Minibinder design against an HTH MarR-type domain-containing protein

The target is a helix-turn-helix (HTH) protein of the MarR type, a family known for regulating transcription. Its site is mostly helical and combines aromatic and aliphatic side chains with polar and charged ones.

Target sequence: MTRTYKEVINEMNRAYTELYILLFQDLKDEFGLTGQQESMLFHINLNENTTANHIATTFNISKSAVSQVLSKLEKQKMISKQVNPNNKREYFLTLGPNGSKYIERLSELDDVLIEKYFSKIDIEALQQMTDTLTKINKVILEEKQKALDCNE

Starting binder, 65 residues in three helices: MLSEEEEIEVFEEFFIALGEVIEKAKEKGYSPSETLIFAFELFQMFKKHIENDVEEDFDEYLNMV

Modelled complex:
Amino acid sequence: MTRTYKEVINEMNRAYTELYILLFQDLKDEFGLTGQQESMLFHINLNENTTANHIATTFNISKSAVSQVLSKLEKQKMISKQVNPNNKREYFLTLGPNGSKYIERLSELDDVLIEKYFSKIDIEALQQMTDTLTKINKVILEEKQKALDCNE
Amino acid sequence: MLSEEEEIEVFEEFFIALGEVIEKAKEKGYSPSETLIFAFELFQMFKKHIENDVEEDFDEYLNMV
């Protein structure tokens, strides 16, 4: 029985959603961050002394949109602001107490994922998943190139 | 409602974007959990596009990864 691309990706989406719920539902229930909030929090964690202007440039979104998300994150104590001593109209952004807690919880989950869960799965099976994803991307790119060549 | 050909194009864009999330996560040093969170957003964007005919811009999202 031949499966379609639609069937395959829907099954992958369902499986990934179930995995996400198993791993992250407690974090989502406790913190309730949107995807955009999470993206900015992760950026702030990795980029010491970043600013709203740096985020707006990096994310290619308006300063107003950045400011609205940062205000919510600050109200939730996920981030803190410190005046830039060299430009008093600018704030450096750092993790706040709840932001640090969130990042620590993710670090603990990473340890569990690698050492407790993935160690119980045959490494050959994990390698086969990686090889399959790589092959899928290669086939898609090759088929797009063949379509371009045929349309000459 | 998307045609079958349009669904294939969204599927192709989704897989390319997923590979880019993985590459960006490596470059920036995101943890496994952070990478899974970014990938989850792509799956939700794909689902919205396919099921609800809600156009999603994967390239715009990748700027935030």

All structures are predicted, and the effect of each change is deduced from a model's rating of the interface, not measured. Each mutant is built on and compared with the baseline, the best design up to that point.

Phe15→Leu + Ser33→Thr + Asp59→Glu is predicted to bind far more weakly and is dropped. In the baseline, binder Phe15 lies against target Ile9, Met12, Leu133, Ile136 and Ile140, Ser33 hydrogen-bonds to target Asp110, and Asp59 has no consistent partner. Threonine's extra methyl might crowd the Asp110 contact, but the mutant has no reliable placement to check.

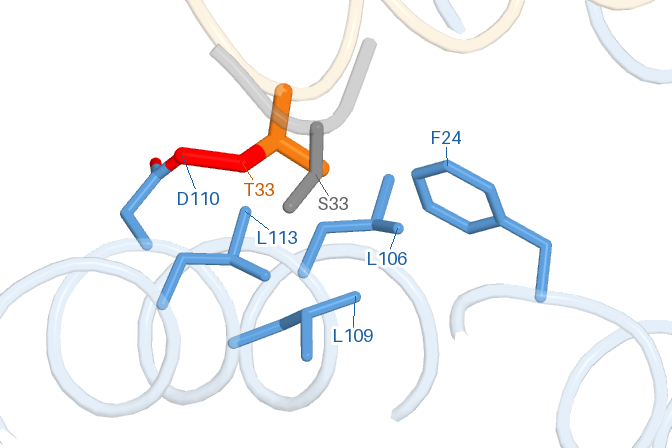
Ser33→Thr near target Phe24, Leu106 and Asp110, with the old side chain gray, the new one orange and target residues blue. In every panel, a dashed line is a polar contact in that particular model; the text goes by what most predictions agree on, which may be fewer bonds.

With Leu36→Met + Phe40→Tyr, the modelled interface improves, making this the baseline. Both sit on the binder's second helix. Met36 keeps the backbone hydrogen bond to target Tyr16 and the contact with Phe24, while trading packing on Tyr16 for Leu19 and Leu23. Binder Tyr40 touches target Tyr16, Thr17 and Tyr20, as phenylalanine did. Methionine's flexible reach may suit this hydrophobic patch, though either change could be responsible.

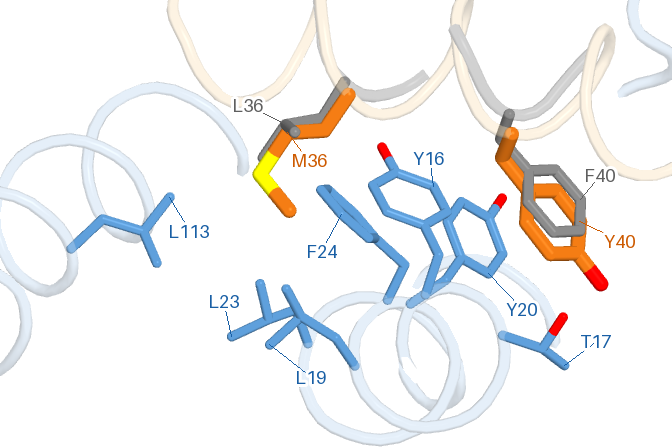
Leu36→Met + Phe40→Tyr among target Tyr16, Thr17, Leu19, Tyr20, Leu23 and Phe24.

Phe43→Leu is about level by the score and is not kept. The binder's ring touched target Met12, Asn13 and Tyr16, whereas leucine reaches only Tyr16. The lost contacts apparently contribute little.

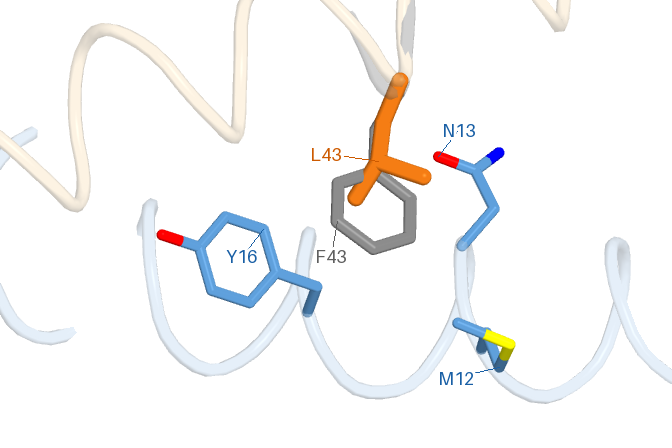
Phe43→Leu beside target Met12, Asn13 and Tyr16.

Pro32→Ser + Tyr40→Val performs much like the baseline in silico, so the baseline stands. Binder residue 32 loses its contact with target Asp110, and Val40 meets target Phe24 instead of Tyr16, Thr17 and Tyr20. The whole binder shifts, which may compensate for the missing ring.

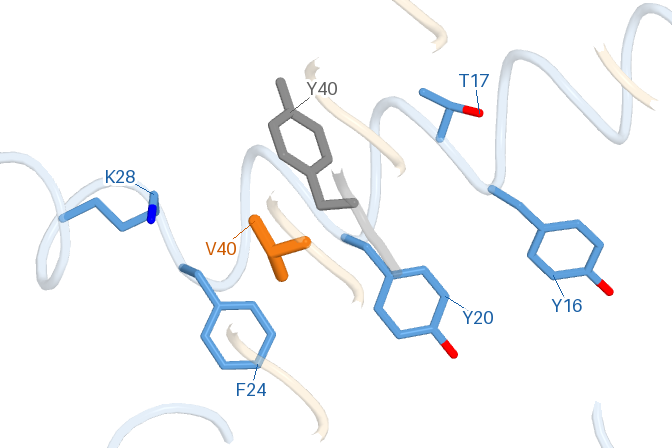
Tyr40→Val with target Tyr16, Thr17, Tyr20 and Phe24.

Lys28→Val + Glu34→Asp is expected to be a much weaker binder and is discarded. Binder Lys28 only grazed target Leu46, while Glu34 rested on target Phe42. Aspartate offers less aliphatic chain and might bring its charge too near that ring, but no dependable complex emerges to separate the changes.

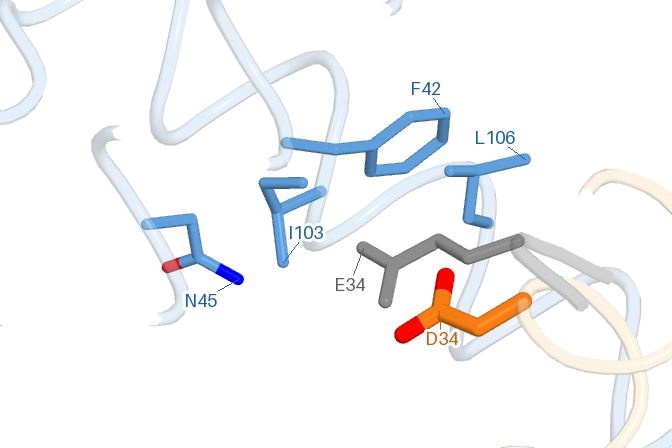
Glu34→Asp near target Phe42, Asn45, Ile103 and Leu106.

For Glu7→Lys + Met36→Ala + Phe38→Met + Ala39→Ile, the modelled interface deteriorates sharply, and the mutant is set aside without a credible docking. Binder Glu7 formed a salt bridge with target Lys6, which lysine would repel. Ala36 cannot span methionine's hydrophobic patch, Met38 removes a ring from target Ser39 and Phe42, and Ile39 adds bulk against target Tyr16. Any of these could contribute.

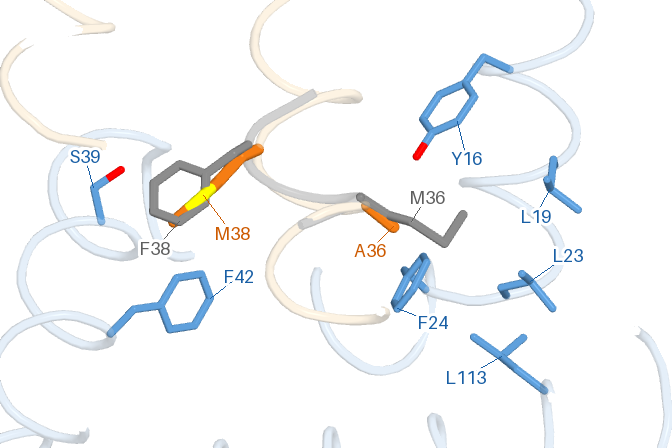
Met36→Ala + Phe38→Met with target Leu19, Leu23, Phe24, Ser39 and Phe42.

Met64→Tyr leaves predicted binding essentially unchanged and is not adopted. Near the binder's C-terminus, tyrosine keeps methionine's contacts with target Gln36, Ser39 and Phe59, adding a hydrogen bond to Gln36 and packing on Ile61. Binder Asn63 meanwhile loses target Phe59, possibly offsetting the gain.

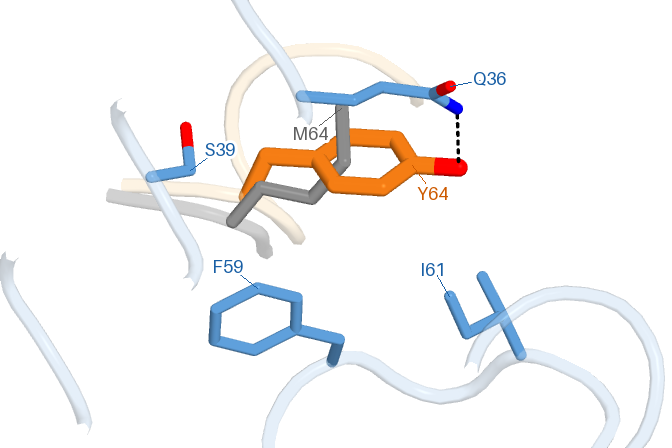
Met64→Tyr beside target Gln36, Ser39, Phe59 and Ile61.

Phe15→Leu + Glu20→Lys + Tyr40→Phe underperforms in silico and is rejected. Binder residue 15 moves from target Met12 and Ile136 to Ile9 and Ile140, with a backbone hydrogen bond to Asn137. Binder residue 20 has no lasting partner either way, and Phe40 keeps tyrosine's neighbours. The contacts do not reveal the cause.

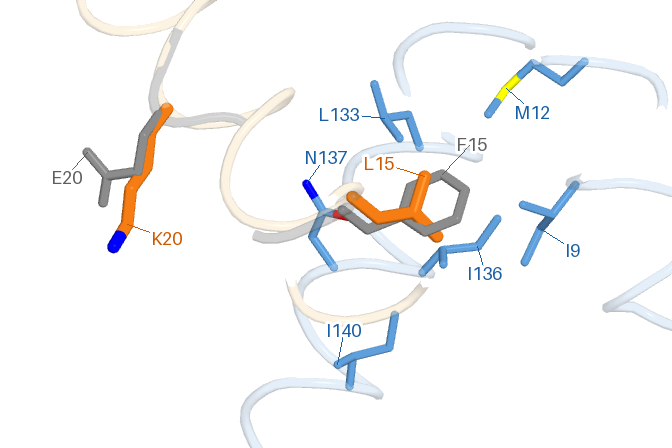
Phe15→Leu + Glu20→Lys, shown with target Ile9, Met12, Ile136, Asn137 and Ile140.

Met64→Thr makes no appreciable difference to the score, and the baseline stays. The binder's threonine gives up target Gln36 but still touches Phe59 and hydrogen-bonds to Ser39. A small polar side chain seems sufficient here.

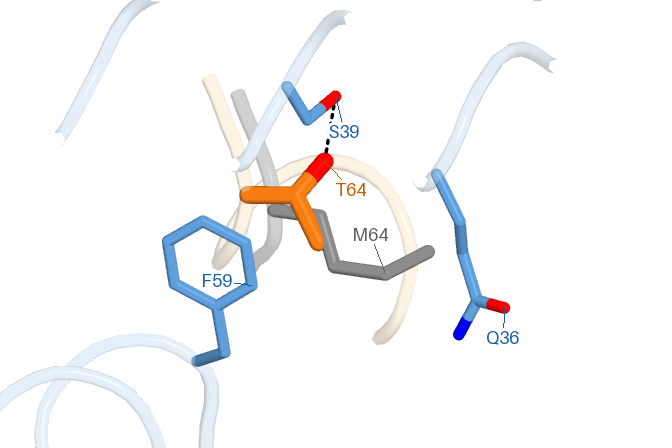
Met64→Thr beside target Gln36, Ser39 and Phe59.

Pro32→Leu is predicted to bind about as tightly as the baseline and is not retained. At the start of the binder's second helix, leucine leaves target Asp110 for Leu113, Ile114 and Phe118. These hydrophobic partners look better matched, yet bring no net benefit.

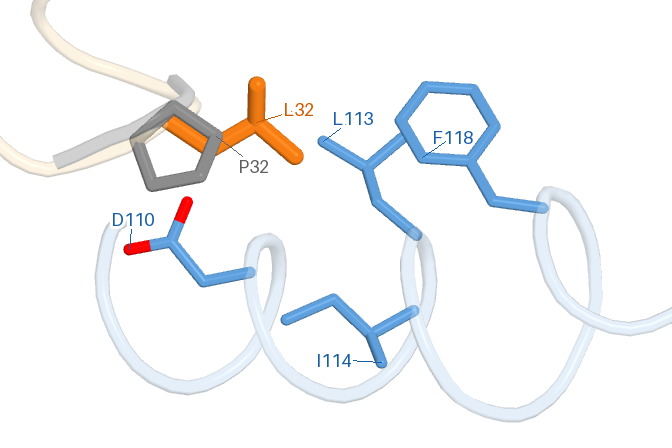
Pro32→Leu with target Asp110, Leu113, Ile114 and Phe118.

Lys47→Arg is neutral in silico and is left out. The binder's lysine brushed target Asn13, and arginine brushes Thr17. Swapping positive side chains at the rim probably alters little.

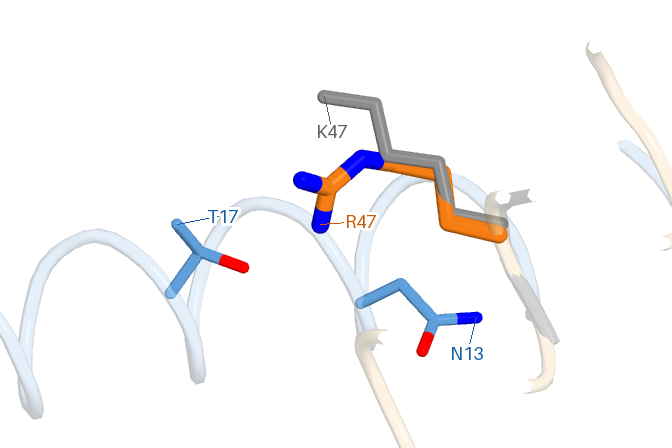
Lys47→Arg near target Asn13 and Thr17.

Tyr30→Trp + Glu34→Asp is far inferior by the score and is abandoned, with no trustworthy binding position. Tyr30, in a binder loop, lay against target Leu46, where tryptophan may be too large. This is also another severe loss involving Asp34 in place of the glutamate on target Phe42, which casts suspicion on the shorter side chain without isolating it.

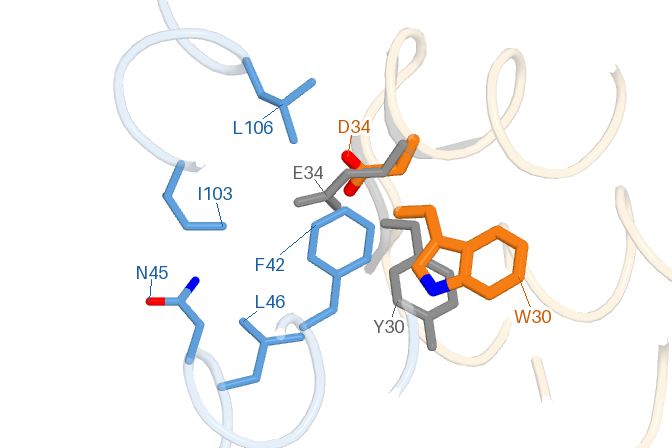
Tyr30→Trp + Glu34→Asp near target Phe42, Asn45 and Leu46.

Leu18→Tyr is expected to be a weaker binder, so leucine stays. Both side chains, on the binder's first helix, touch target Leu133. The contacts leave the loss unexplained, although a rigid ring with a hydroxyl may fit this aliphatic partner less well.

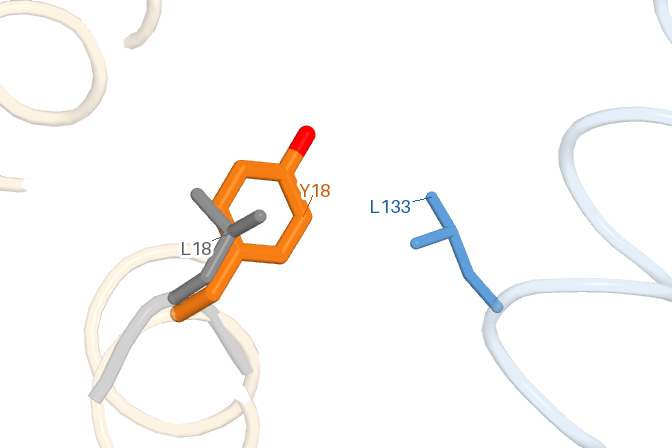
Leu18→Tyr against target Leu133.

Phe11→Tyr + Glu34→Gln + Phe43→Leu outperforms the baseline in silico and replaces it. Binder Tyr11 still touches target Ile9 and adds a hydrogen bond to Asn10. Gln34 keeps glutamate's length against target Phe42 without its charge. Leu43 retains target Asn13 and Tyr16 but loses Met12. Since that change was neutral alone, the other two are likelier sources of the gain.

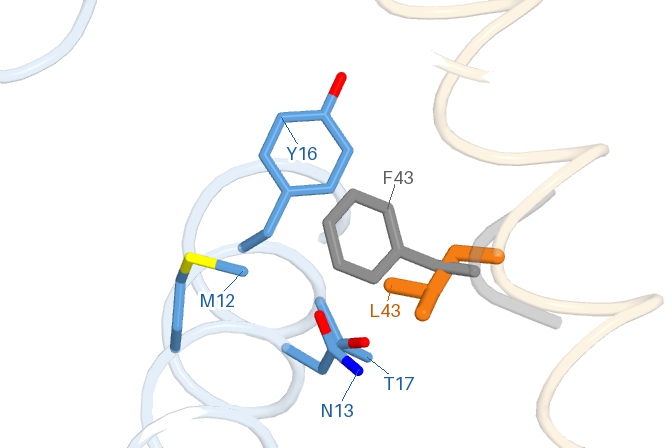
Phe43→Leu with target Met12, Asn13, Tyr16 and Thr17.

Tyr30→Phe + Tyr40→Trp + Leu43→Tyr is predicted to bind much more weakly and goes no further. Binder residue 30 sheds a hydroxyl near target Leu46, while residues 40 and 43, which both touched target Tyr16, grow larger. Crowding is plausible, but the model cannot settle on a complex that would show it.

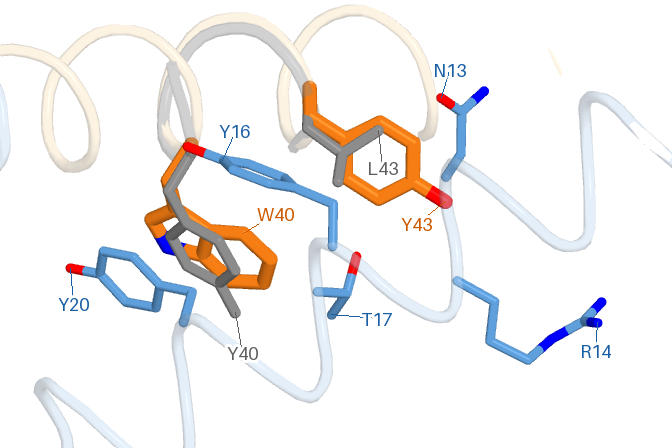
Tyr40→Trp + Leu43→Tyr near target Asn13, Tyr16, Thr17 and Tyr20.

Ile8→Asp + Phe14→Tyr + Pro32→Leu + Met64→Thr is superior by the score and becomes the baseline. Binder residue 8, previously unengaged, forms a salt bridge with target Lys6, while residue 14 still only skims target Asn13. Leu32 moves from target Asp110 to Leu113 and Phe118, and Thr64 holds target Ser39 and Phe59. Those two changes were individually neutral on an earlier baseline, so the salt bridge is an attractive but unproven explanation.

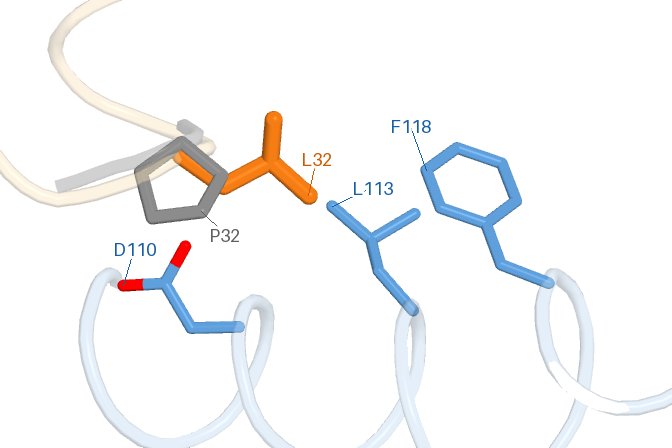
Pro32→Leu with target Asp110, Leu113 and Phe118.

Tyr11→Gln + Lys28→Leu + Ile37→Leu + Asn63→Val underperforms badly in silico and is dropped, lacking a convincing docked structure. It removes the binder ring that met target Lys6, Ile9 and Asn10, and reshapes residue 37, which nestled among target Tyr20, Phe24, Phe42 and Leu106. Binder Lys28 had only marginal contact with target Leu46, and Asn63 touched target Phe59. The blame cannot be divided.

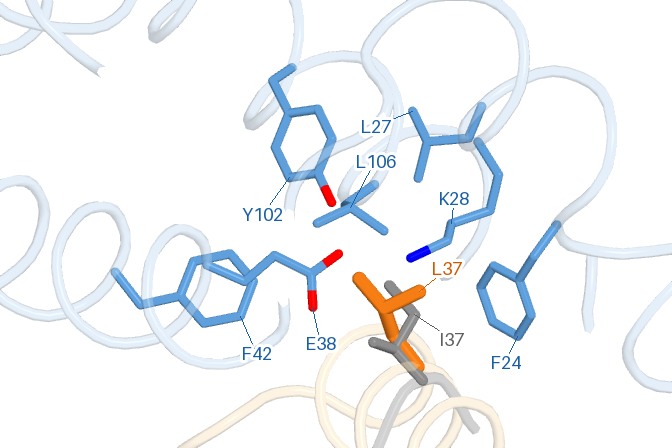
Ile37→Leu among target Phe24, Phe42, Tyr102 and Leu106.

With Leu18→Ala + Gln44→Asn, the modelled interface deteriorates greatly, and the baseline holds. Binder Ala18 no longer reaches target Leu133, and Asn44 loses glutamine's faint touch on target Thr17. Binder Tyr30 and Asn63 also lose target Phe42 and Phe59, respectively. Together with the tyrosine result, this suggests that position 18 prefers a medium-sized aliphatic side chain.

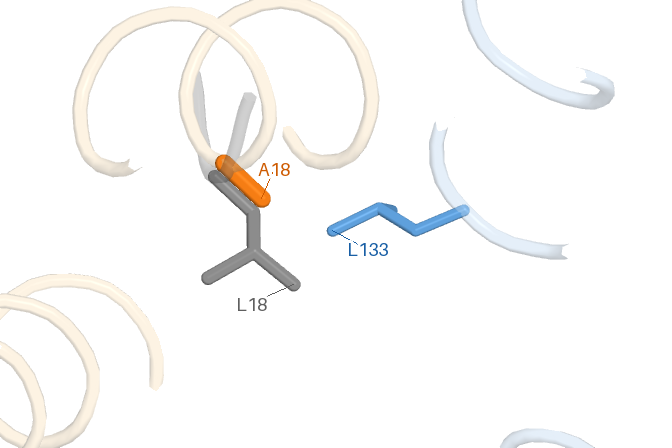
Leu18→Ala opposite target Leu133.

Phe15→Leu is predicted to bind more tightly and is kept. The binder's leucine retains target Ile9 and Ile136 but gives up Leu133, so added contact does not explain the gain. It may simply fit more easily. Its earlier appearances in poorer mutants probably reflect the accompanying changes or the different baselines.

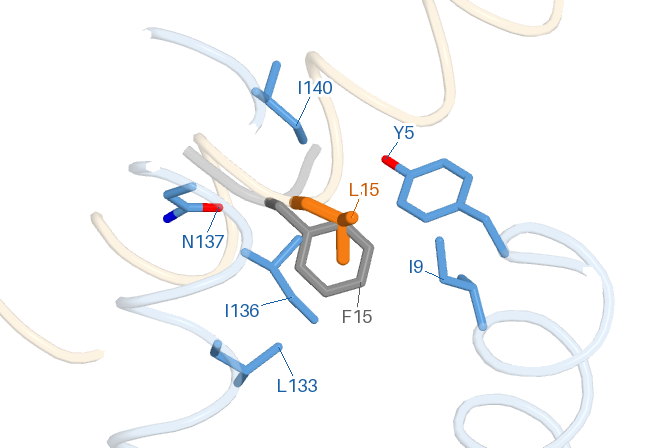
Phe15→Leu among target Ile9, Leu133, Ile136 and Ile140.

This mutant is the best design overall, with a confidently modelled interface and predicted binding far stronger than at the start.

Final sequence: MLSEEEEDEVYEEYLIALGEVIEKAKEKGYSLSQTMIFAYELLQMFKKHIENDVEEDFDEYLNTV

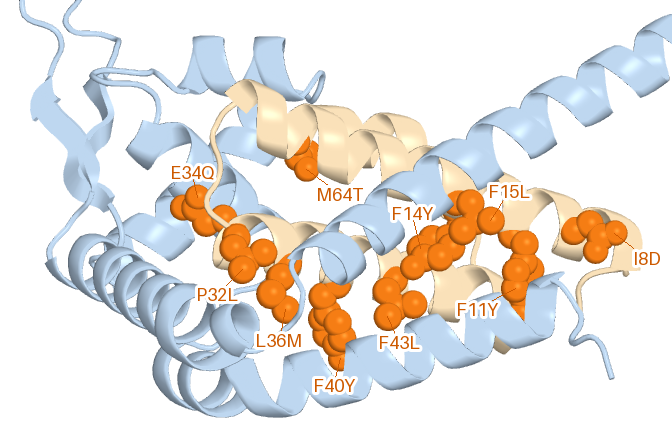
The final complex, with the target pale blue, the binder pale orange and side chains that differ from the start as orange spheres.

The predictions favor a hydrophobic core on the binder's second helix: flexible Met36 against target Leu19, Leu23 and Phe24, Ile37 among target Tyr20, Phe24, Phe42 and Leu106, Phe38 on target Phe42, and Tyr40 along target Tyr16, Thr17 and Tyr20. Beside this core, binder Ser31 and Ser33 hydrogen-bond to target Asp110, and uncharged Gln34 rests on target Phe42.

On the first helix, they favor leucines at binder positions 15 and 18, facing target Ile9, Ile136 and Leu133. Acidic residues at 7 and 8 pair with target Lys6, and tyrosines at 11 and 14 hydrogen-bond to target Asn10 and Asn13 in the final model. Binder positions 32, 47 and 64 tolerate substitution, and leucine suffices at 43.

The predictions disfavor tyrosine at binder position 18. On the less certain evidence of combined changes, they also argue against alanine at 18 or 36, aspartate at 34, a positive charge facing target Lys6, and enlarging 40 and 43 together.